User: Which surface of the DUF1830 domain-containing protein from Oscillatoriales does this antibody Fv cover?

Target: MTIALDRLPKKQEQKFLCFYVNTTHKMQIARISNVENQYWERAVFPGERFLFEGVPEAELEIHQAQENGEIRCERFLCQDLKVDE

Starting Fv: VH: QVQLQQPGAELVKPGASVKLSCKASGYTPALVYFNWVKQRPGQGLEWIGNILAFDGKTNYNEKFKRKATLTVDTSSSTAYMQLSSLTSDDSAVYYCVRWDYSGGIYIYWGQGTLVTVSA VL: DIVMTQAAPSVSVTPGESVSISCRSSKSLVDSNGITYLYWFLQRPGQSPQLLIYRLSNRASGVPDRFSGSGSGTAFTLRISRVEAEDVGVYYCLQNYGATKTFGAGTKLELK

This is the structural model for those sequences.
Amino acid sequence: MTIALDRLPKKQEQKFLCFYVNTTHKMQIARISNVENQYWERAVFPGERFLFEGVPEAELEIHQAQENGEIRCERFLCQDLKVDE
Amino acid sequence: QVQLQQPGAELVKPGASVKLSCKASGYTPALVYFNWVKQRPGQGLEWIGNILAFDGKTNYNEKFKRKATLTVDTSSSTAYMQLSSLTSDDSAVYYCVRWDYSGGIYIYWGQGTLVTVSA
Amino acid sequence: DIVMTQAAPSVSVTPGESVSISCRSSKSLVDSNGITYLYWFLQRPGQSPQLLIYRLSNRASGVPDRFSGSGSGTAFTLRISRVEAEDVGVYYCLQNYGATKTFGAGTKLELK
């Protein structure tokens, strides 16, 4: 690494790769809704895993139906789901 | 705001079947249950069963397991209940009820379909 | 199979006074997280039912604070303060503990 690389401008926007796996035996819905204009959701079947793009403020919502039909939601900071590279 | 559209009335003969519809307005989330509730004239509410919009998984009140069959068509946001082998005891109002997760606990009721079983 | 009992088929109350409606379950409605799955609905004359109280004591959106729910794991009370004419109707409790749901038989509120 040269001195010139140490002086390069840092990225103005930090995007990073995230990883999620559904370790339960139930279907889940994964959703990002707390970043304006970047809403998405998808089904995540039992044992399914996927990669997605995160930003520092984004939260991954994991929705799962309980036996009585009520929906439980867990929230994770996408920064906590980063793939270590 | 979700609106559940049900036909106002159905007139059917004993021994026949009827298929009741419930069309939801707007977007239908994958993790939402359509519930069905029976109310005979001047009587209370009976829960029949429900169906999960995403995969069609059902739960039934044991009393209705041989009477009602629940289905859902996610492409049209429409839930269905078929009632079989109709008798006068099946004459009632049948409500479609959707529990919606978004923004809290919201329970939306249709206006009900009056089923009348007469010869 | 959870049985829900509303022992009083009706109650009468003078407008502006308070009333309580009781409901009992044959089994505790409290889960391992301490959540009680007891709901209250109101059906006004000629209308579909509407949610009043969920999970024992939480008011649904738009429900006035003169409605309150309380209880134990098997005995529940809906209290209505300062009763108004719009409160006339039939009140149902509902258990939503497991995969199946059960309504109580209902209690009719009438004004004197």

Model: It covers a patch of strands and loops with a largely nonpolar side, around M27, I29, F45, H63 and I71, and a polar stretch from E67 to E70. VH lies mainly on the former and VL on the latter. Every structure and binding effect here is inferred by computation, and none is measured. Binder residues carry VH or VL and are numbered sequentially along each chain, while unprefixed residues are the target's. Each variant is compared with the parent, the best design so far.

User: What does VH L31H + VL G98N do? VH L31, in CDR-H1, nestles among M27, I29, H63, Q64 and I71, while VL G98, in CDR-L3, grazes E67 and N68.

Model: Predicted affinity falls sharply. The variant has no reliable placement, so its contacts are unknown. A polar imidazole may suit that greasy spot poorly, though the edits can't be separated.

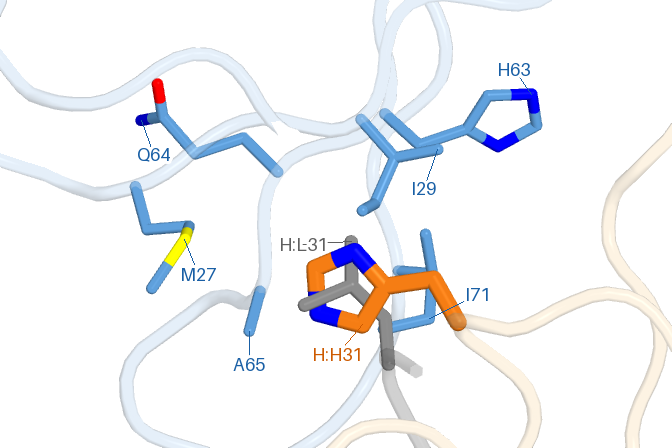
VH L31H beside M27, I29, H63 and I71, with the old side chain gray, the new one orange and target residues blue. Only one of the repeated predictions is pictured each time, with dashes for its possible hydrogen bonds; the text follows the consensus of the predictions, so the two can differ.

User: How about VH Y101R + VL Y37V + VL R55K + VL N96G? VH Y101, in CDR-H3, rests on I71. VL Y37 (CDR-L1) lies against E70, VL R55 (CDR-L2) forms a salt bridge with it, and VL N96 (CDR-L3) touches N68 and hydrogen-bonds to it through the backbone.

Model: The set is computed to be strongly unfavorable, and its pose is uncertain. Lysine keeps the charge, but losing two aromatic rings probably strips cover from E70 and I71.

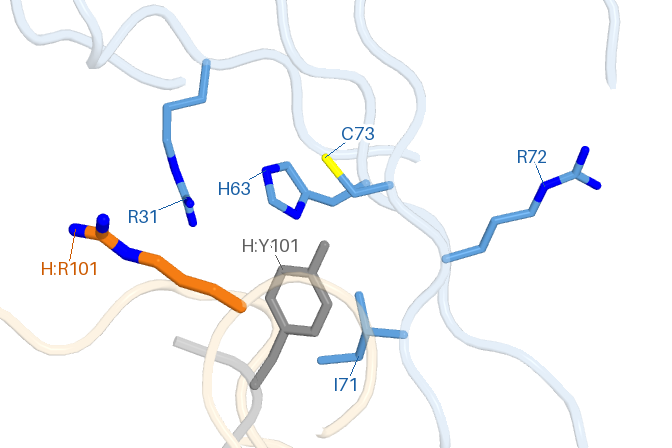
VH Y101R near H63, I71 and R72.

User: And VH Y101L + VL R55S, at those same contacts with I71 and E70?

Model: Predicted affinity falls, with no dependable pose. Serine cannot offset the charge of E70, and leucine lacks the flat face of a ring. Either could matter.

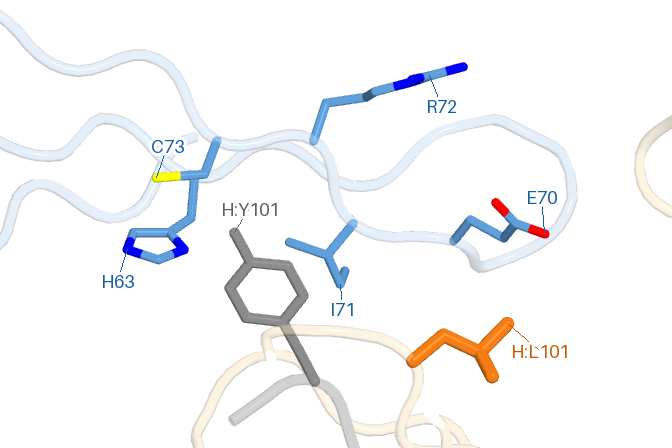
VH Y101L near E70 and I71.

User: Consider VH Y27I + VH L31H + VH F54Y + VH W99F. VH Y27 hydrogen-bonds to E41, VH L31 sits by I29 and its neighbors, VH F54 in CDR-H2 covers M27, A43 and F45, and VH W99 has no lasting target contact.

Model: This is computed to be unfavorable, and the geometry is unresolved. Histidine at VH 31 is again a suspect, but the loss can't be pinned on one edit.

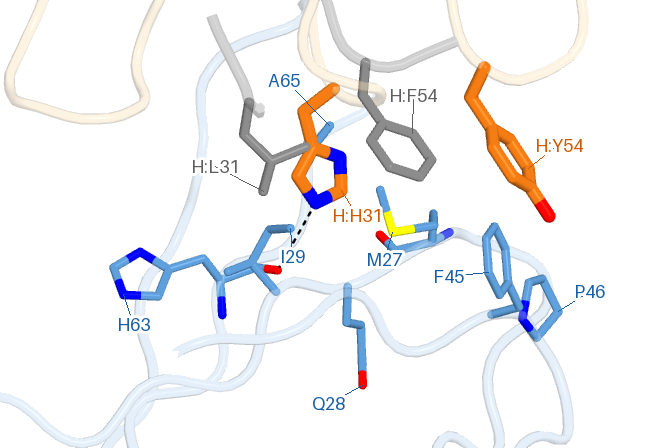
VH L31H and VH F54Y around M27, I29, F45 and H63.

User: What follows from VH Y27P + VL Y39S + VL N96Q + VL A99G? The old residues respectively hydrogen-bond to E41, hydrogen-bond to E70, hold N68, and brush E67 and N68.

Model: Predicted affinity falls, and no pose can be trusted. Serine is probably too short to reach E70 as VL Y39 does, and proline may reshape CDR-H1.

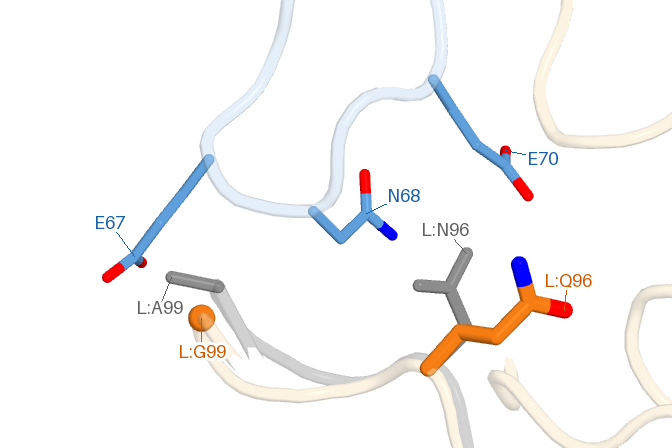
VL N96Q and VL A99G near E67, N68 and E70, with the variant overlaid on the parent's pose.

User: Take VH F54I + VL Y37S + VL Y39R + VL G98R. VH F54 covers the M27 and F45 patch, both tyrosines meet E70, and VL G98 skims E67 and N68.

Model: The combination is computed to be unfavorable, without a settled binding mode. Arginines might seem to suit an acidic stretch, but any benefit is apparently outweighed, perhaps by the lost rings.

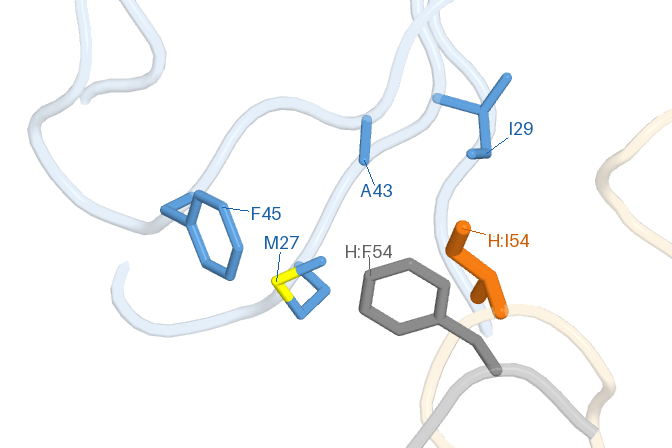
VH F54I near M27, A43 and F45.

User: What about VH Y27N + VL Y37L + VL A99H + VL K101V? The first three sit at E41, at E70, and lightly at E67 and N68. VL K101 hydrogen-bonds to the N68 backbone.

Model: There is a large fall in predicted affinity, and the placement is unclear. Valine has no side-chain donor to offer N68, and leucine may cover E70 less well than a ring.

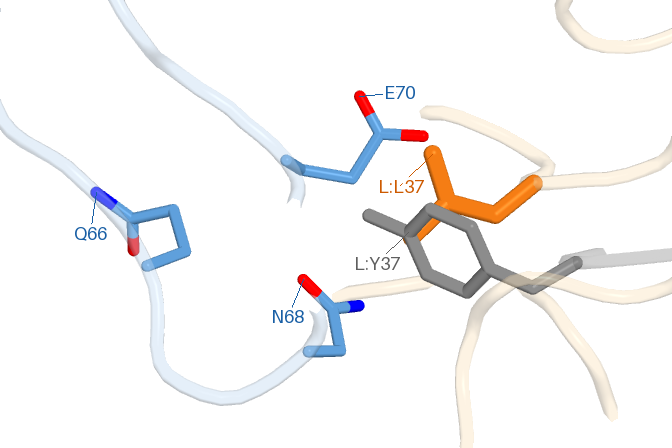
VL Y37L near Q66, N68 and E70.

User: And VH Y27K + VH Y101F + VL Y37F + VL A99G? The tyrosines meet E41, I71 and E70 respectively, and the alanine just reaches E67 and N68.

Model: Predicted affinity is about unchanged, so the parent stays. VH F101 lies over G69, E70 and I71, and VL F37 keeps its contact with E70. VH K27 finds no stable partner, VL G99 grazes E67, and VL N96 gains a hydrogen bond to the N68 backbone. At VH 101 and VL 37, the ring seems to matter more than the hydroxyl.

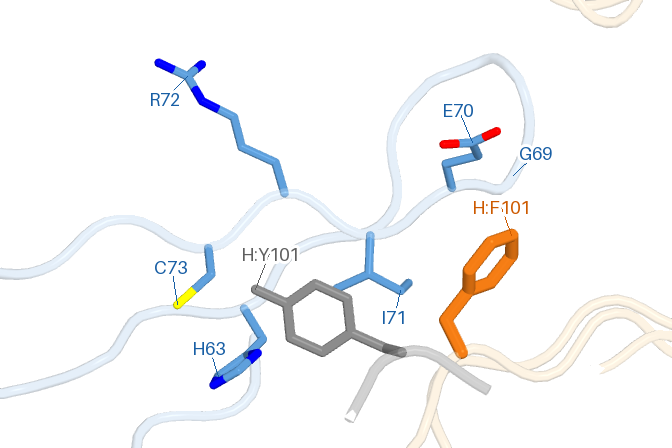
VH Y101F near G69, E70 and I71.

User: How does VL Y37R + VL Y97N fare? VL Y37 leans on E70, and VL Y97 makes faint contact with N68.

Model: It is computed to be highly unfavorable, with no credible pose. A positive charge may be no substitute for the ring beside E70, or VL Y97 may help support its own loop.

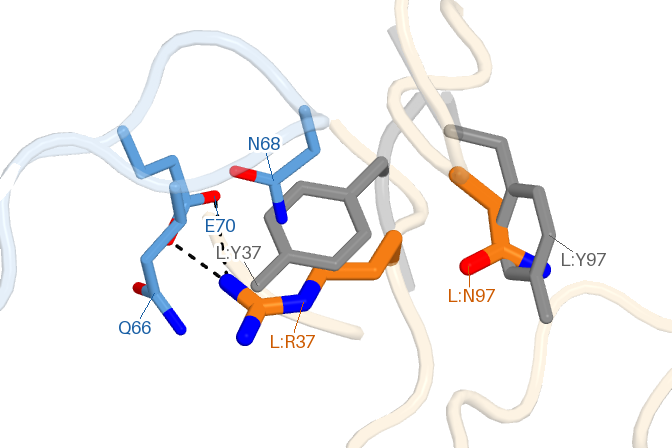
VL Y37R and VL Y97N near Q66, N68 and E70.

User: What happens with VH W99S + VH Y101M + VL Y37Q + VL G98D? VH W99 has no steady partner on the target, the tyrosines rest on I71 and E70, and the glycine borders E67 and N68.

Model: Predicted affinity falls steeply, and the contacts can't be read. Flexible chains replace both contacting rings, and removing a bulky tryptophan could loosen the base of CDR-H3.

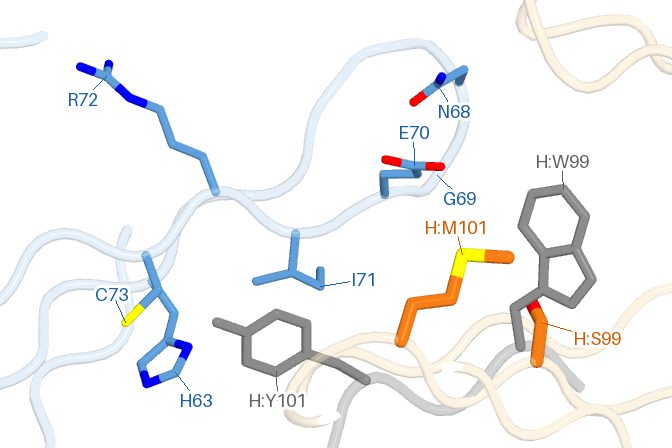
VH Y101M and VH W99S near N68, G69, E70 and I71.

User: Consider VH Y33L + VH Y101Q + VH I105L + VL R55K. The tyrosines lie on G69 and I71, VH I105 brushes E70, and VL R55 pairs with its charge.

Model: These edits are computed to be unfavorable, and the pose remains in doubt. Glycine leaves backbone exposed, which a flat ring probably covers better than leucine, and glutamine is a polar partner for I71.

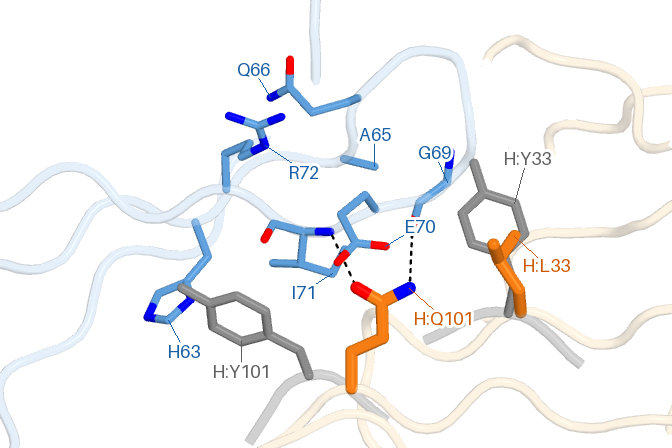
VH Y101Q and VH Y33L near G69, E70 and I71.

User: And VH Y27T + VH I105V, where the tyrosine hydrogen-bonds to E41 and the isoleucine grazes E70?

Model: Predicted affinity holds about level, and the parent is kept. VH T27 makes no lasting contact, while VH V105 still grazes E70. As with lysine at VH 27, the bond to E41 looks dispensable.

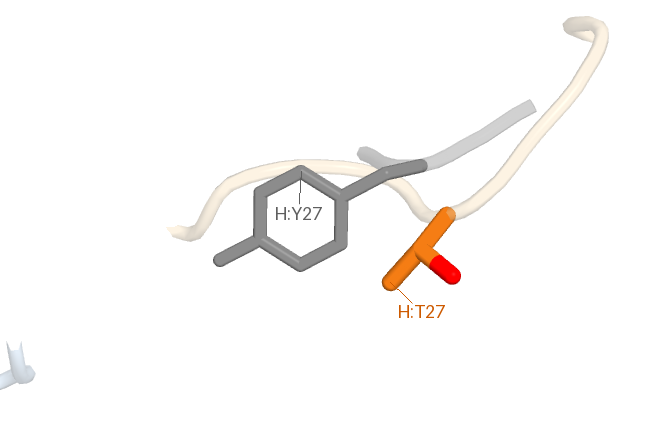
VH Y27T, with the parent overlaid on the variant's pose and no target residue close enough to draw.

User: What about VH L31G + VL Y97I? The leucine fits among M27, I29, H63, Q64 and I71, and the tyrosine only just reaches N68.

Model: A large fall in affinity is predicted, with no firm placement. Glycine would leave a gap in the nonpolar patch, although the VL edit may contribute.

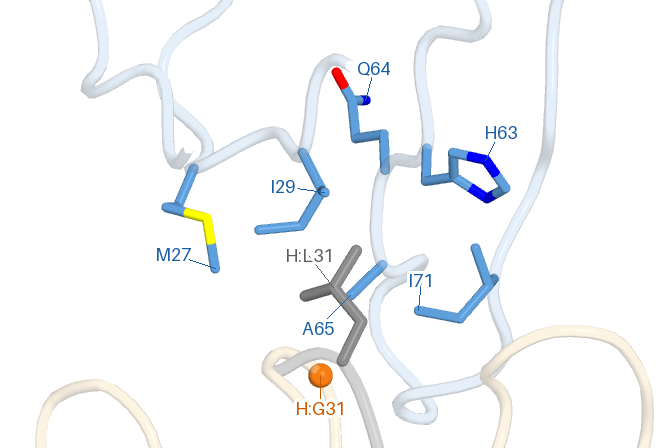
VH L31G near M27, I29, H63 and I71.

User: And VL Y97M + VL G98T? Both old residues skim N68, and the glycine also skims E67.

Model: The pair is computed to be roughly neutral and is not carried forward. Both new residues touch N68 lightly, and VL N96 loses its packing there. So VL 97 need not be aromatic, nor VL 98 a glycine.

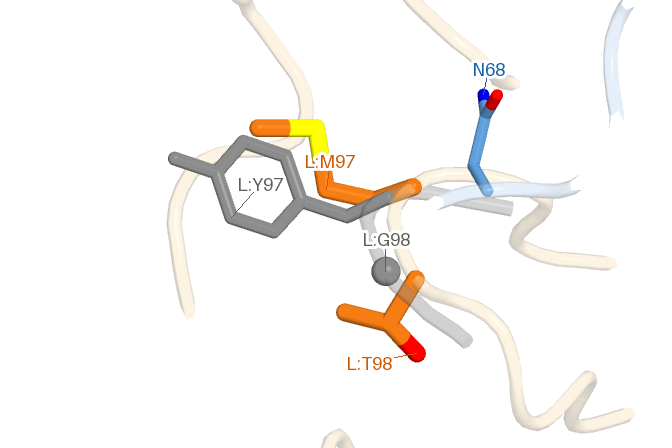
VL G98T and VL Y97M beside N68.

User: What does VH S102I + VL N96S do? VH S102, in CDR-H3, has no steady target contact, while VL N96 lies against N68 with a backbone hydrogen bond to it.

Model: Predicted affinity rises sharply, and this becomes the parent. VH I102 settles against I29, R31 and H63. VL S96 keeps the backbone bond to N68 and now touches and hydrogen-bonds to E70. Isoleucine plausibly buries more of the nonpolar patch while serine's small hydroxyl suits the carboxylate, but their shares are unknown.

Elsewhere, VH Y33 reaches I71, VH K57 forms a salt bridge with E67, and VH Y101 bonds to the G69 backbone. VH A30 leaves I29, VH L31 leaves Q64, and VL K101 loses its bond to N68.

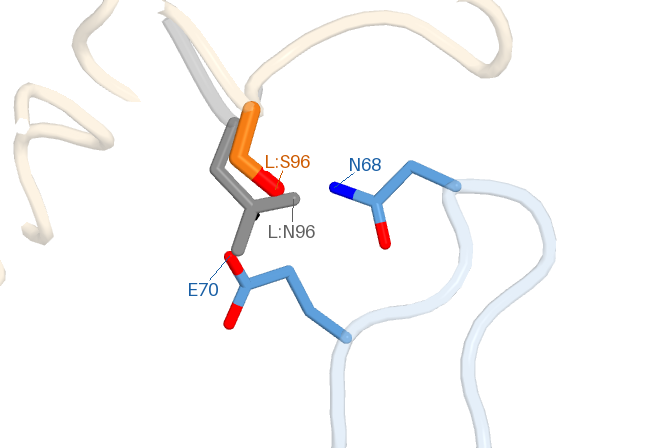
VL N96S beside N68 and E70, with the earlier binder overlaid on the variant's pose.

User: On that parent, how does VH L31G + VH F54L + VL Y97F + VL G98N fare? VH L31 touches M27, I29, H63 and I71, and VH F54 covers M27 and F45. The VL Y97 backbone bonds to N68, which VL G98 brushes.

Model: It is computed to be strongly unfavorable, and no pose is secure. Phenylalanine could keep that backbone bond, so thinner packing around M27 seems the likelier cause.

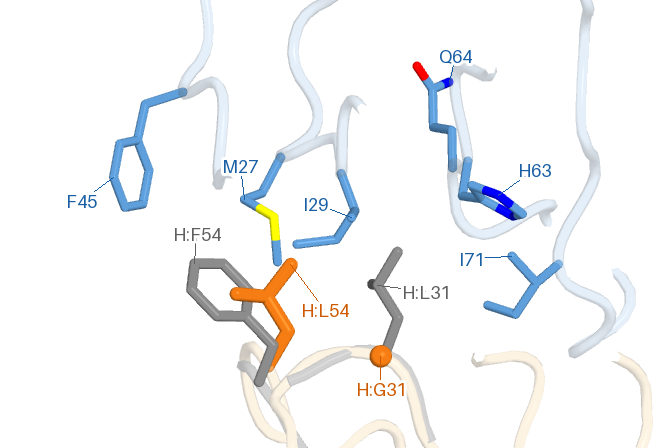
VH L31G and VH F54L near M27, I29 and F45, with the variant overlaid on the parent's pose.

User: And VH G103W + VL R55S? The glycine grazes R31, while the arginine has a salt bridge to E70 and a hydrogen bond to the I71 backbone.

Model: Predicted affinity falls a long way, and the arrangement is uncertain. Serine is unlikely to replace either interaction, and tryptophan may crowd the space by R31.

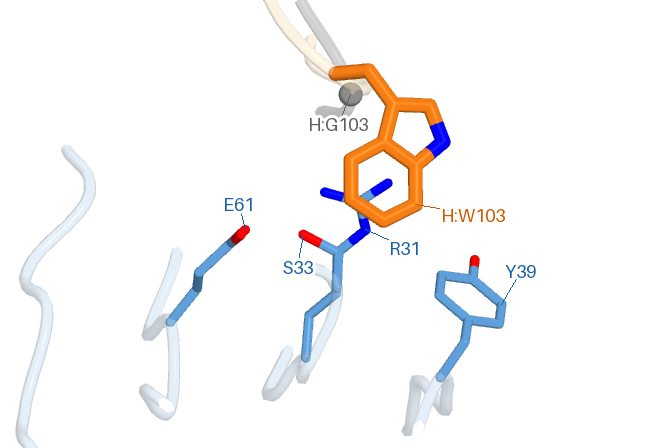
VH G103W near the target's R31, S33, Y39 and E61, with the variant overlaid on the parent's pose.

User: What about VH F54Y + VH G103P + VL G98E + VL A99S? The phenylalanine lies on M27 and F45. The others lightly touch R31, N68, and E67 with N68, respectively.

Model: This is computed to be favorable, and it becomes the parent. VH Y54 keeps M27 and F45, VH P103 and VL E98 remain glancing contacts, and VL S99 now sits against N68. VH Y101 loses its bond to the G69 backbone. These small shifts don't clearly explain the gain, though proline may stiffen CDR-H3. VH F54Y also appears in an unfavorable variant, so it can't be credited alone.

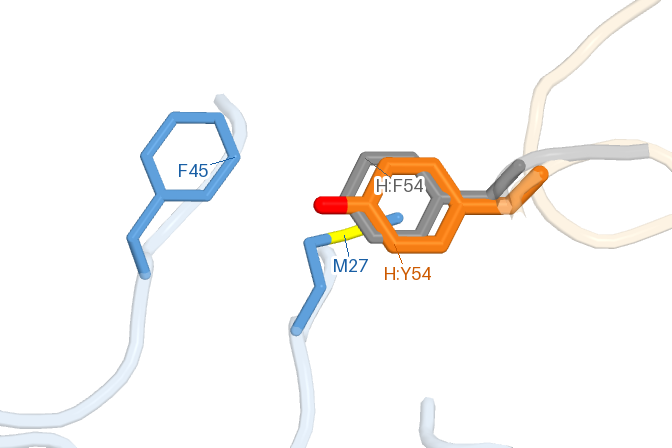
VH F54Y beside M27 and F45.

User: Which design is best overall, and what does this target want?

Model: The best carries VH F54Y + VH S102I + VH G103P + VL N96S + VL G98E + VL A99S. Its predicted affinity is far above that of the start, and its interface is modelled with confidence.

Final Fv: VH: QVQLQQPGAELVKPGASVKLSCKASGYTPALVYFNWVKQRPGQGLEWIGNILAYDGKTNYNEKFKRKATLTVDTSSSTAYMQLSSLTSDDSAVYYCVRWDYIPGIYIYWGQGTLVTVSA VL: DIVMTQAAPSVSVTPGESVSISCRSSKSLVDSNGITYLYWFLQRPGQSPQLLIYRLSNRASGVPDRFSGSGSGTAFTLRISRVEAEDVGVYYCLQSYESTKTFGAGTKLELK

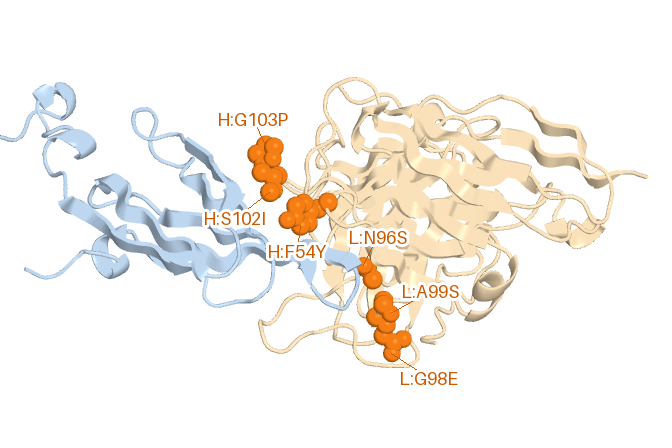
The final complex, with the target pale blue, the binder pale orange and side chains that differ from the start as orange spheres.

The predictions favor aliphatic side chains at VH 31 and VH 102 over I29 and H63, a ring at VH 54 over M27 and F45, and rings at VH 33 and VH 101 along G69 to I71. They favor surrounding E70 with a ring at VL 37, tyrosine at VL 39, arginine at VL 55 and serine at VL 96. N68 is held by the backbones of VL 96 and VL 97, with help from VL S99 and VL K101. VH 27, VH 105 and VL 97 to 99 tolerate some variation.

With the caution that every variant combines edits, the predictions argue against glycine or histidine at VH 31, nonaromatic residues at VH 54, VH 101 or VL 37, and replacing the arginine at VL 55.